Client: An arginine in a lysine-rich loop of the target, large ribosomal subunit protein uL24B, meets both chains of this antibody Fv.

Target: MAKQSLDVSSDRRKARKAYFTAPSSERRVLLSAPLSKELRAQYGIKALPIRRDDEVLVVRGSKKGQEGKISSVYRLKFAVQVDKVTKEKVNGASVPINLHPSKLVITKLHLDKDRKALIQRKGGKLE

Starting design: VH: QVQLVQSGAEVKKPGASVKVSCKASGYTFTDSEINWVRQAPGQGLEWMGDIYAGNGVPQYDKKFQGRVTMTRDTSISTAYMELSRLRSDDTAVYYCARSDDDEPEPPLIDVWGQGTTVTVSS VL: DIQMTQSPSFLSASVGDRVTITCRASQGVFYNLAWYQQKPEKAPKRLIYAASILDSGVPSRFSGSGSGTEFTLTISSLQPEDFATYYCQQYFYVDWTFGQGTKLEIK

Backbone model:
């Protein structure tokens, strides 16, 4: 009969699957990063969903201390790529790295109509 | 096999400084962060800051900024935490703890040192 | 700064009981929450991360759930070796914070 998985770790695999395969609206919330101290004071909110053209500081990992602009947001992978934040392959090629939002702090916001509305909905203030 | 071994217990007077070491083995030291977390007697855990071993970039919790310095020596795979102007309420067990962050995984502490007891008394 | 509040602070239970410990964050931390077990005079040991994912080697009687501001750790059938203090920790914000702890005593 069909192969039955009796792997005790299947509960861990299910939880990990749910985390990484959540619907896109839930993934958008999961792809949030904290704002810098300065932005928190300015806008009165502490975190926002990451979006292209935000500027970020890498605060953890091998690229800690580097800054750049968000170039790509990969919701299916729970990852973002940051301009100029790259890894060198053995052959010398420069490739972008995928960063989890928990390794980032937003240092400048890209503001548009939708972003301003979101800030107000979260109880923030606009100047 | 992955192991963090800390320096021994210290007894200090108020106003002094203490420097705790944390020697790493069983992995590539420069590919991880070392966090410092303390626990006062009968109390919970308090994160103090971290340093990325590869580039030496530290970050500190606001409570300790101005009093704490985190460094490392890659030639001997050792991280250090120095806390100055000690007060009696700095008496605690000080832990170093590794966080390794394969992309795109979230950063997580996965290995702890054995702890170093620092007693500040007059 | 983000305060993590655990309840209860102390819990006494018998072997075989189902035990639930809660952790409440003062601000949303999404799924970026871990649970640790600490036995006397030992370093903490991570049990769970991402709110619900068990670490390797952690018995299946442990489970975690929740997101945002409310989280639970459940032990489905308490064992004598589960006598310990349990901590939650948020790792969404840079300045990581831990709950005050829940001391679990076995009757």
């Amino acid at each position: 009969m069909a192969k039955q998985s009796l792997d005790v770790s299947s509960d861990r695999r299910k939880a990990r699957k749910a985390y990484f395969t959540a619907p896109s609206s839930e993934r958008r919330v999961l792809l949030s990063a904290p704002l810098s101290k300065e932005l928190r004071a300015q806008y009165g909110i502490k975190a926002l969903p990451i979006r292209r053209d935000d500027e970020v500081l890498v605060v953890r990992g091998s690229k800690k201390g580097q800054e750049g602009k968000i170039s790509s947001v990969y919701r299916l992978k729970f990852a973002v790529q940051v301009d100029k934040v790259t890894k060198e392959k053995v052959n010398g090629a420069s490739v972008p790295i995928n960063l989890h939002p928990s390794k980032l702090v937003i240092t400048k916001l890209h503001l548009d109509k939708d972003r301003k509305a979101l800030i107000q909905r979260k109880g923030g203030k606009l100047e | 096999q992955v192991q963090l071994v800390q320096s021994g217990a210290e007894v200090k007077k108020p106003g002094a400084s203490v420097k705790v070491s944390c020697k790493a083995s069983g992995y590539t030291f420069t590919d991880s962060e070392i966090n410092w977390v303390r626990q006062a007697p009968g109390q919970g855990l308090e994160w103090m800051g971290d340093i990325y071993a590869g580039n030496g970039v530290p970050q500190y919790d606001k409570k300790f900024q101005g009093r704490v310095t985190m460094t490392r020596d890659t030639s001997i795979s050792t991280a250090y935490m120095e806390l100055s102007r000690l007060r009696s309420d700095d008496t605690a067990v000080y832990y170093c703890a590794r966080s390794d962050d394969d992309e795109p995984e979230p950063p997580l502490i996965d290995v702890w040192g054995q702890g170093t007891t620092v007693t500040v008394s007059s | 700064d983000i305060q993590m509040t655990q309840s209860p602070s102390f819990l006494s239970a018998s072997v075989g009981d189902r035990v639930t410990i809660t952790c409440r964050a003062s601000q949303g931390v999404f799924y970026n929450l871990a649970w640790y077990q600490q036995k006397p005079e030992k370093a903490p040991k991570r049990l769970i991360y991402a709110a619900s994912i068990l670490d390797s080697g952690v018995p299946s009687r442990f489970s975690g759930s929740g997101s945002g501001t409310e989280f639970t750790l459940t032990i489905s059938s308490l064992q004598p070796e589960d006598f310990a203090t349990y901590y939650c920790q948020q790792y969404f914000y840079v300045d990581w914070t831990f709950g005050q702890g829940t001391k679990l005593e076995i009757k």

What surrounds that arginine?

Consultant: All structures and binding effects here are computed, not measured. Numbering is sequential along each chain; H: and L: mark the binder's heavy and light chains, and unprefixed residues are the target's. The arginine, Arg60, forms salt bridges with H:Glu33 and H:Asp50 and lies against H:Pro107 and L:Trp96. Each step is compared with the parent, the best design so far.

Client: What does H:Asp50Glu/H:Gln59Glu/L:Tyr93Ile do?

Consultant: It ranks far worse. In the parent, H:Asp50 pairs with Arg60 and Lys64, H:Gln59 hydrogen-bonds to the Val59 backbone, and L:Tyr93 rests against Pro34, Arg40 and Lys46. The variant cannot be placed reliably, so its contacts are unknown and no single substitution can be blamed.

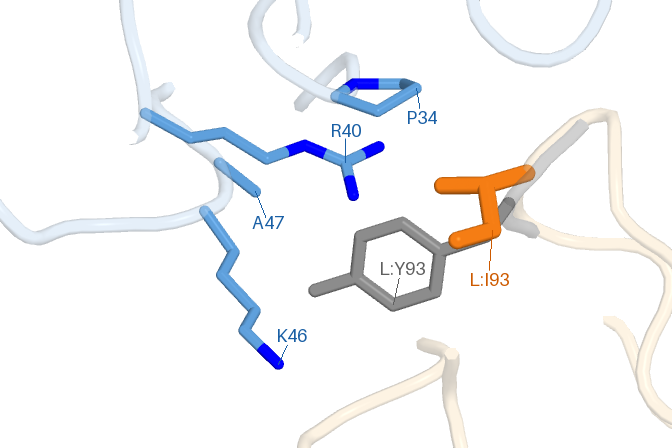
L:Tyr93Ile is overlaid on the parent's pose, old side chain gray and new orange, with target residues Pro34, Arg40, Lys46 and Ala47 blue. In every panel, a dashed line is a polar contact in that particular model; the text goes by what most predictions agree on, which may be fewer bonds.

Client: And H:Ile51Trp/L:Leu54Asp/L:Trp96Tyr?

Consultant: This is predicted to impair binding severely. H:Ile51 and L:Leu54 only graze Lys64 and Arg12, respectively, while L:Trp96 supports Arg60. A smaller ring might cover that arginine less well, but there is no dependable structure to check.

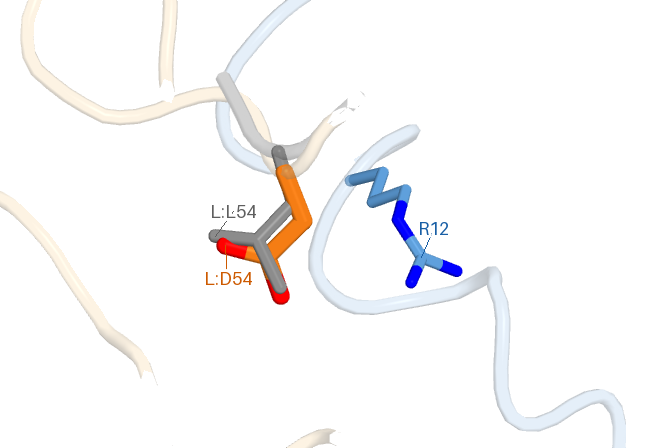
L:Leu54Asp is overlaid on the parent's pose beside Arg12.

Client: How about L:Ile53Leu/L:Phe92Arg?

Consultant: It ranks worse. L:Ile53 touches Ala15, and L:Phe92 in CDR-L3 covers Ser32, Ala33, Pro34 and Ala47. The new contacts are uncertain, though these small, uncharged residues plausibly suit a ring better than a charge.

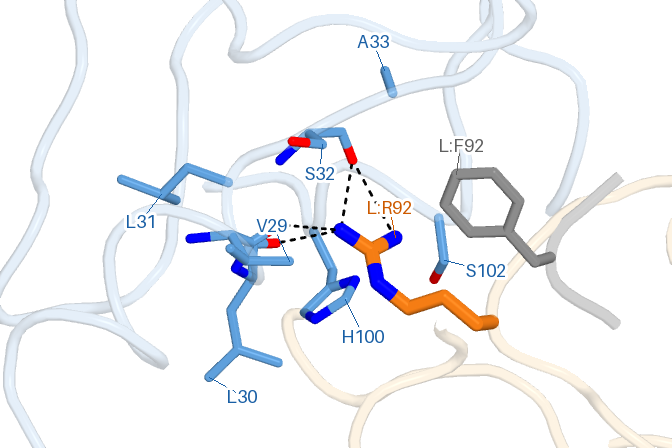
L:Phe92Arg appears with Val29, Leu30, Ser32, Ala33 and His100.

Client: What is the effect of H:Glu33Asp/H:Pro104Asp/H:Glu105Val?

Consultant: It ranks about the same, and the parent stays. The shorter H:Asp33 keeps its bonds to Lys64 and the Gly61 backbone but loses Arg60. In CDR-H3, H:Asp104 touches Asn98 and takes over the Arg16 salt bridge from H:105, where valine keeps only the packing. The unchanged H:Glu103 gains Ser62, Leu99 and His100, while L:Ile53 leaves Ala15. Gains and losses may cancel.

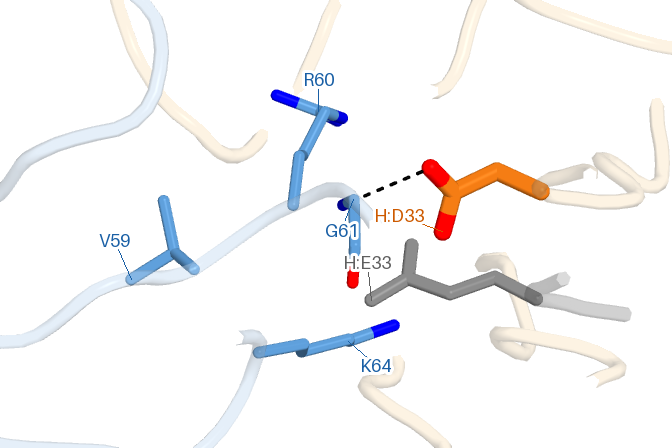
H:Glu33Asp appears with Val59, Arg60, Gly61 and Lys64.

Client: What happens with L:Phe30Lys/L:Ser52Ala/L:Tyr91His?

Consultant: The variant ranks far worse. L:Phe30 in CDR-L1 lies against Val29 and Ser32, whereas the other two hardly engage the target. No trustworthy pose emerges, but replacing a nonpolar ring with lysine near such a basic protein may contribute.

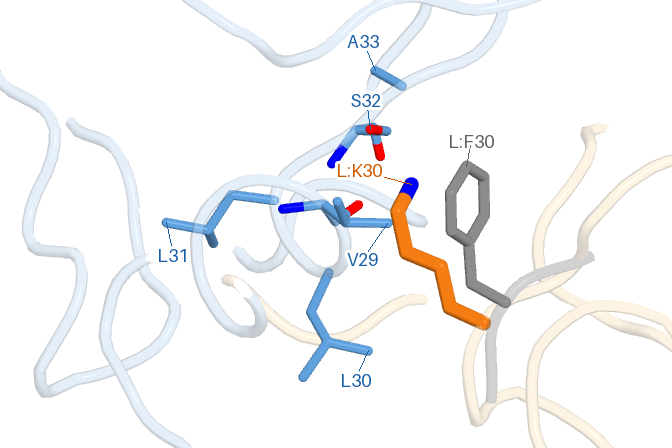
L:Phe30Lys is overlaid on the parent's pose near Val29, Leu30 and Ser32.

Client: What of H:Asn55Ser/H:Glu105Val/L:Val94Thr?

Consultant: Predicted binding is essentially unchanged, and none is kept. H:Ser55 loses the hydrogen bond to the Lys64 backbone, and H:Val105 touches Arg16 without a salt bridge. L:Thr94, shaped like valine, preserves the contacts with Val59 and Arg60. The lost bonds seem dispensable, or are offset by new contacts such as L:Tyr49 with the Ala15 backbone.

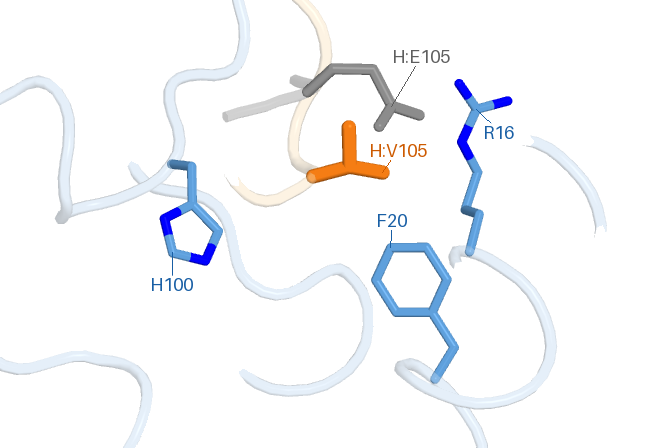
H:Glu105Val appears with Arg16, Phe20 and His100.

Client: And L:Leu54Asp/L:Phe92Leu/L:Tyr93Met?

Consultant: That combination ranks worse. The parent's two CDR-L3 rings cover the patch around Pro34. Their replacements cannot be located with confidence, but both are hydrophobic, so ring shape may matter. L:Leu54Asp could also be responsible.

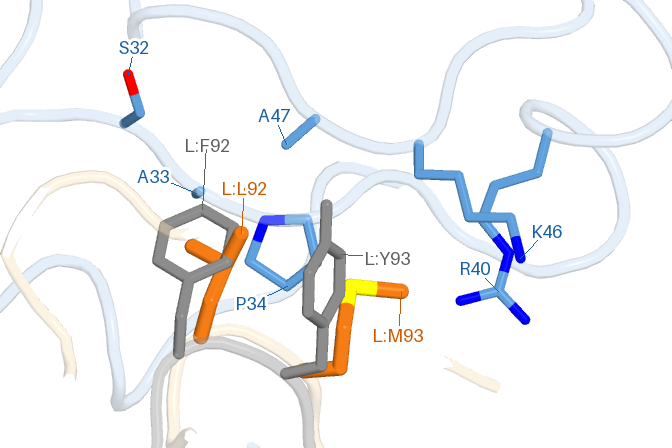
L:Phe92Leu/L:Tyr93Met appears with Ser32, Pro34, Arg40, Lys46 and Ala47.

Client: How does H:Asp101Phe/H:Glu105Arg/L:Tyr31Asn fare?

Consultant: It is predicted to impair binding greatly. It removes the acids paired with Lys103 and Arg16, along with the ring against Leu30. Repulsion between H:Arg105 and Arg16 is plausible, although the variant's placement is unresolved.

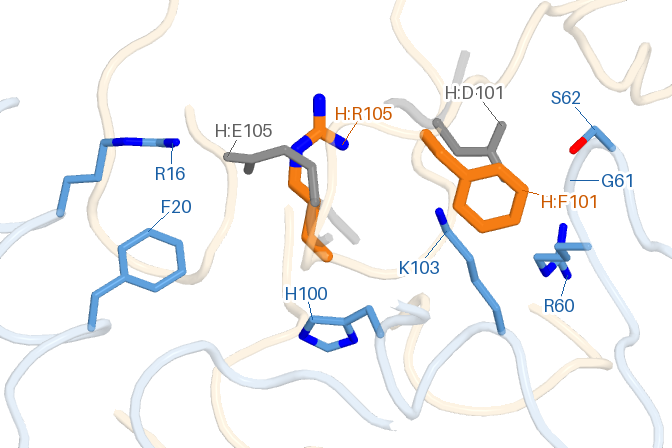
H:Asp101Phe/H:Glu105Arg is overlaid on the parent's pose near Arg16, Gly61 and Lys103.

Client: What about H:Glu103Asp/H:Pro104Asp/H:Glu105Ser?

Consultant: This ranks far better and becomes the parent. Where H:Glu103 only brushes the target, H:Asp103 hydrogen-bonds to the side chain and backbone of Ser62, nestles against Ile97 and Leu99, and pairs backbones with His100. H:Asp104 replaces a scarcely engaged proline, bridging to Arg12 and Arg16 and touching Asn98. H:Ser105 gives up Arg16 but bonds to Lys103 through its own backbone.

The pose shifts, with H:Asp102 gaining Arg12 and H:Glu33 losing its Arg60 salt bridge. H:Pro104Asp also occurs in an earlier, neutral step, so it probably does not explain the gain alone.

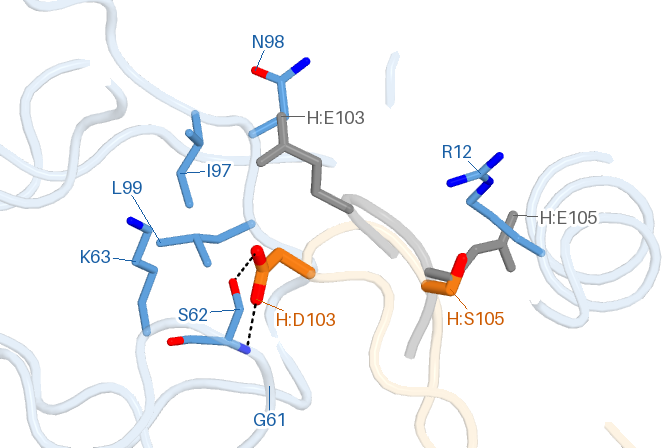
H:Glu103Asp/H:Glu105Ser appears with Arg12, Ser62, Ile97, Asn98 and Leu99.

Client: On that parent, what does H:Asp100Leu/H:Asp104Leu/L:Ser56Asp do?

Consultant: It ranks far worse. H:Leu100 reaches Val8 and L:Asp56 pairs with Lys14, but H:Leu104 merely rests on Arg16 and Asn98, without the salt bridges. H:Asp103 also loses its bond to the Ser62 backbone, and H:Glu33 switches its salt bridge from Lys64 to Arg60. The new contacts apparently cannot repay this disturbance.

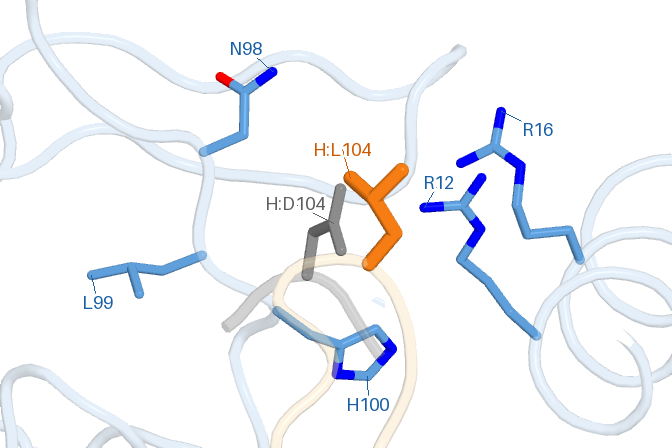
H:Asp104Leu appears with Arg12, Arg16 and Asn98.

Client: And H:Asp101Glu/L:Phe92Ile/L:Val94Ile?

Consultant: These are predicted to impair binding sharply. Position H:101 stays marginal, and L:Ile94 adds packing but loses the backbone hydrogen bond to Arg60. L:Ile92 leaves the patch that phenylalanine covers, and CDR-L1 contacts with Leu30, Ser32 and Lys46 disappear. This again suggests that the ring helps seat the light chain.

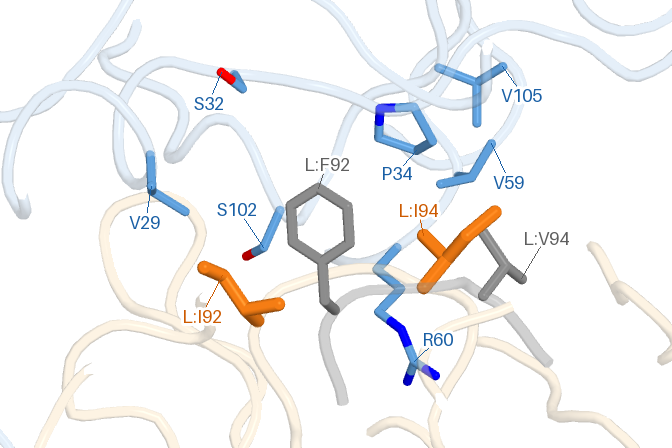
L:Phe92Ile/L:Val94Ile appears with Ser32, Pro34, Val59, Arg60 and Val105.

Client: What comes of H:Arg98Leu/H:Asp104Tyr?

Consultant: The ranking barely moves, so the parent stays. H:Leu98 gains a contact with Leu6. H:Tyr104 trades the salt bridges for packing against Arg16, Ala79 and Asn98 and a hydrogen bond to the Lys77 backbone. Charge at H:104 therefore seems replaceable when other contacts compensate.

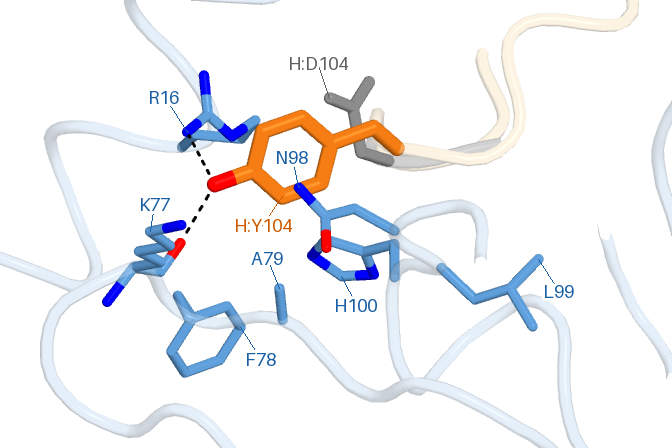
H:Asp104Tyr appears with Arg16, Lys77, Ala79 and Asn98.

Client: How about H:Pro58Ala/L:Tyr93Phe/L:Asp95Glu?

Consultant: It is predicted to improve binding, and all three carry forward. L:Glu95 forms a salt bridge with Lys37 that the shorter aspartate lacks. L:Phe93 retains Pro34, Arg40 and Lys46 without the hydroxyl, and H:58 still only skims Lys64. H:Asp102 loses Arg12. The added reach of L:Glu95 is a plausible cause of the gain, though it is not isolated.

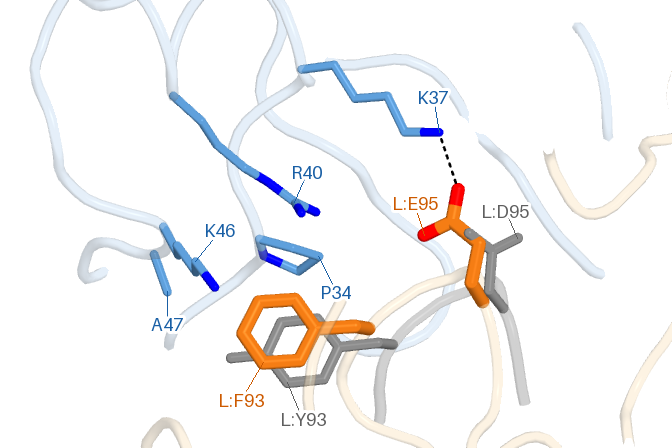
L:Tyr93Phe/L:Asp95Glu appears with Pro34, Lys37, Arg40 and Lys46.

Client: And H:Asp103Glu/H:Ser105Glu?

Consultant: That pair ranks far worse. H:Glu103 abandons Ser62, Ile97, Leu99 and His100 for Lys87 and Asn98, while H:Glu105 loses the backbone bond to Lys103. New salt bridges do form, so fit seems to matter more than added charge.

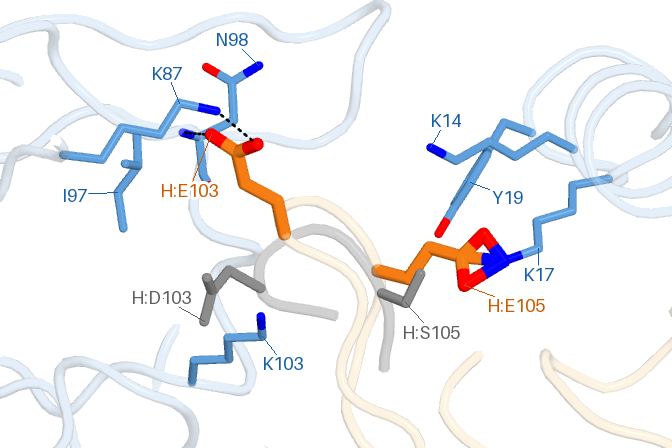
H:Asp103Glu/H:Ser105Glu appears with Lys87, Ile97, Asn98 and Lys103.

Client: What does H:Glu33Asp/H:Ser105Asp do?

Consultant: It ranks better and is kept. H:Asp33 stops touching Arg60 but holds Gly61 and Lys64. H:Asp105 preserves the backbone bond to Lys103 and adds a salt bridge to Arg12, which may explain the gain, though the substitutions come together.

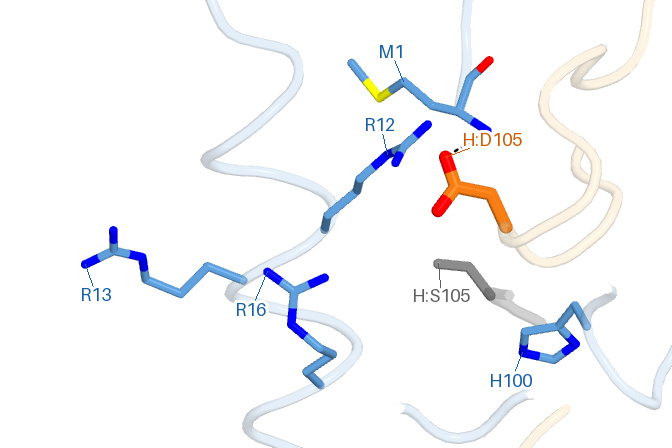
H:Ser105Asp appears with Arg12, Arg13, Arg16 and His100.

Client: Which design is best overall?

Consultant: That one, which ranks far better than the start and has a confidently predicted interface. Relative to the start it carries H:Glu33Asp/H:Pro58Ala/H:Glu103Asp/H:Pro104Asp/H:Glu105Asp/L:Tyr93Phe/L:Asp95Glu.

Final design: VH: QVQLVQSGAEVKKPGASVKVSCKASGYTFTDSDINWVRQAPGQGLEWMGDIYAGNGVAQYDKKFQGRVTMTRDTSISTAYMELSRLRSDDTAVYYCARSDDDDDDPPLIDVWGQGTTVTVSS VL: DIQMTQSPSFLSASVGDRVTITCRASQGVFYNLAWYQQKPEKAPKRLIYAASILDSGVPSRFSGSGSGTEFTLTISSLQPEDFATYYCQQYFFVEWTFGQGTKLEIK

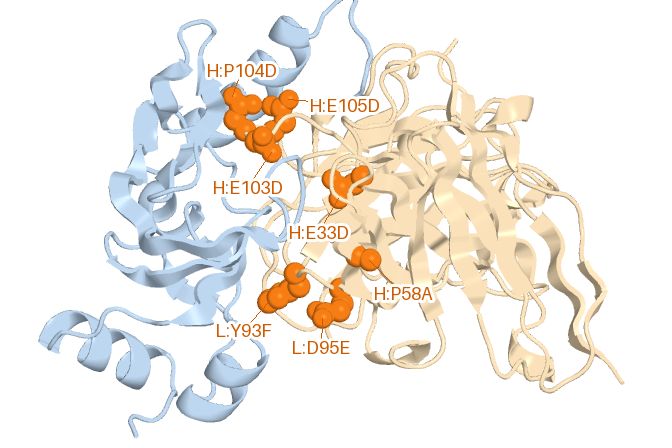
The final complex shows the target pale blue and the binder pale orange, with side chains that differ from the start as orange spheres.

Client: What does this target want from a binder?

Consultant: The predictions favor short acids in CDR-H3: H:Asp103 fitted against Ser62, Ile97 and Leu99, and H:Asp102 and H:Asp105 paired with Arg12. H:104 accommodates aspartate or, in one combination, tyrosine. Around Arg60 and Lys64, they favor keeping H:Asp33, H:Asp50 and L:Trp96. On the light chain they favor aromatic rings at L:30, L:92 and L:93 over the surface around Val29 and Pro34, and perhaps glutamate at L:95.

Since substitutions always come in groups, the cautions are inferences: avoid replacing those rings with aliphatic or basic side chains, adding positive charge to CDR-H3, or lengthening H:103 and H:105 together to glutamate.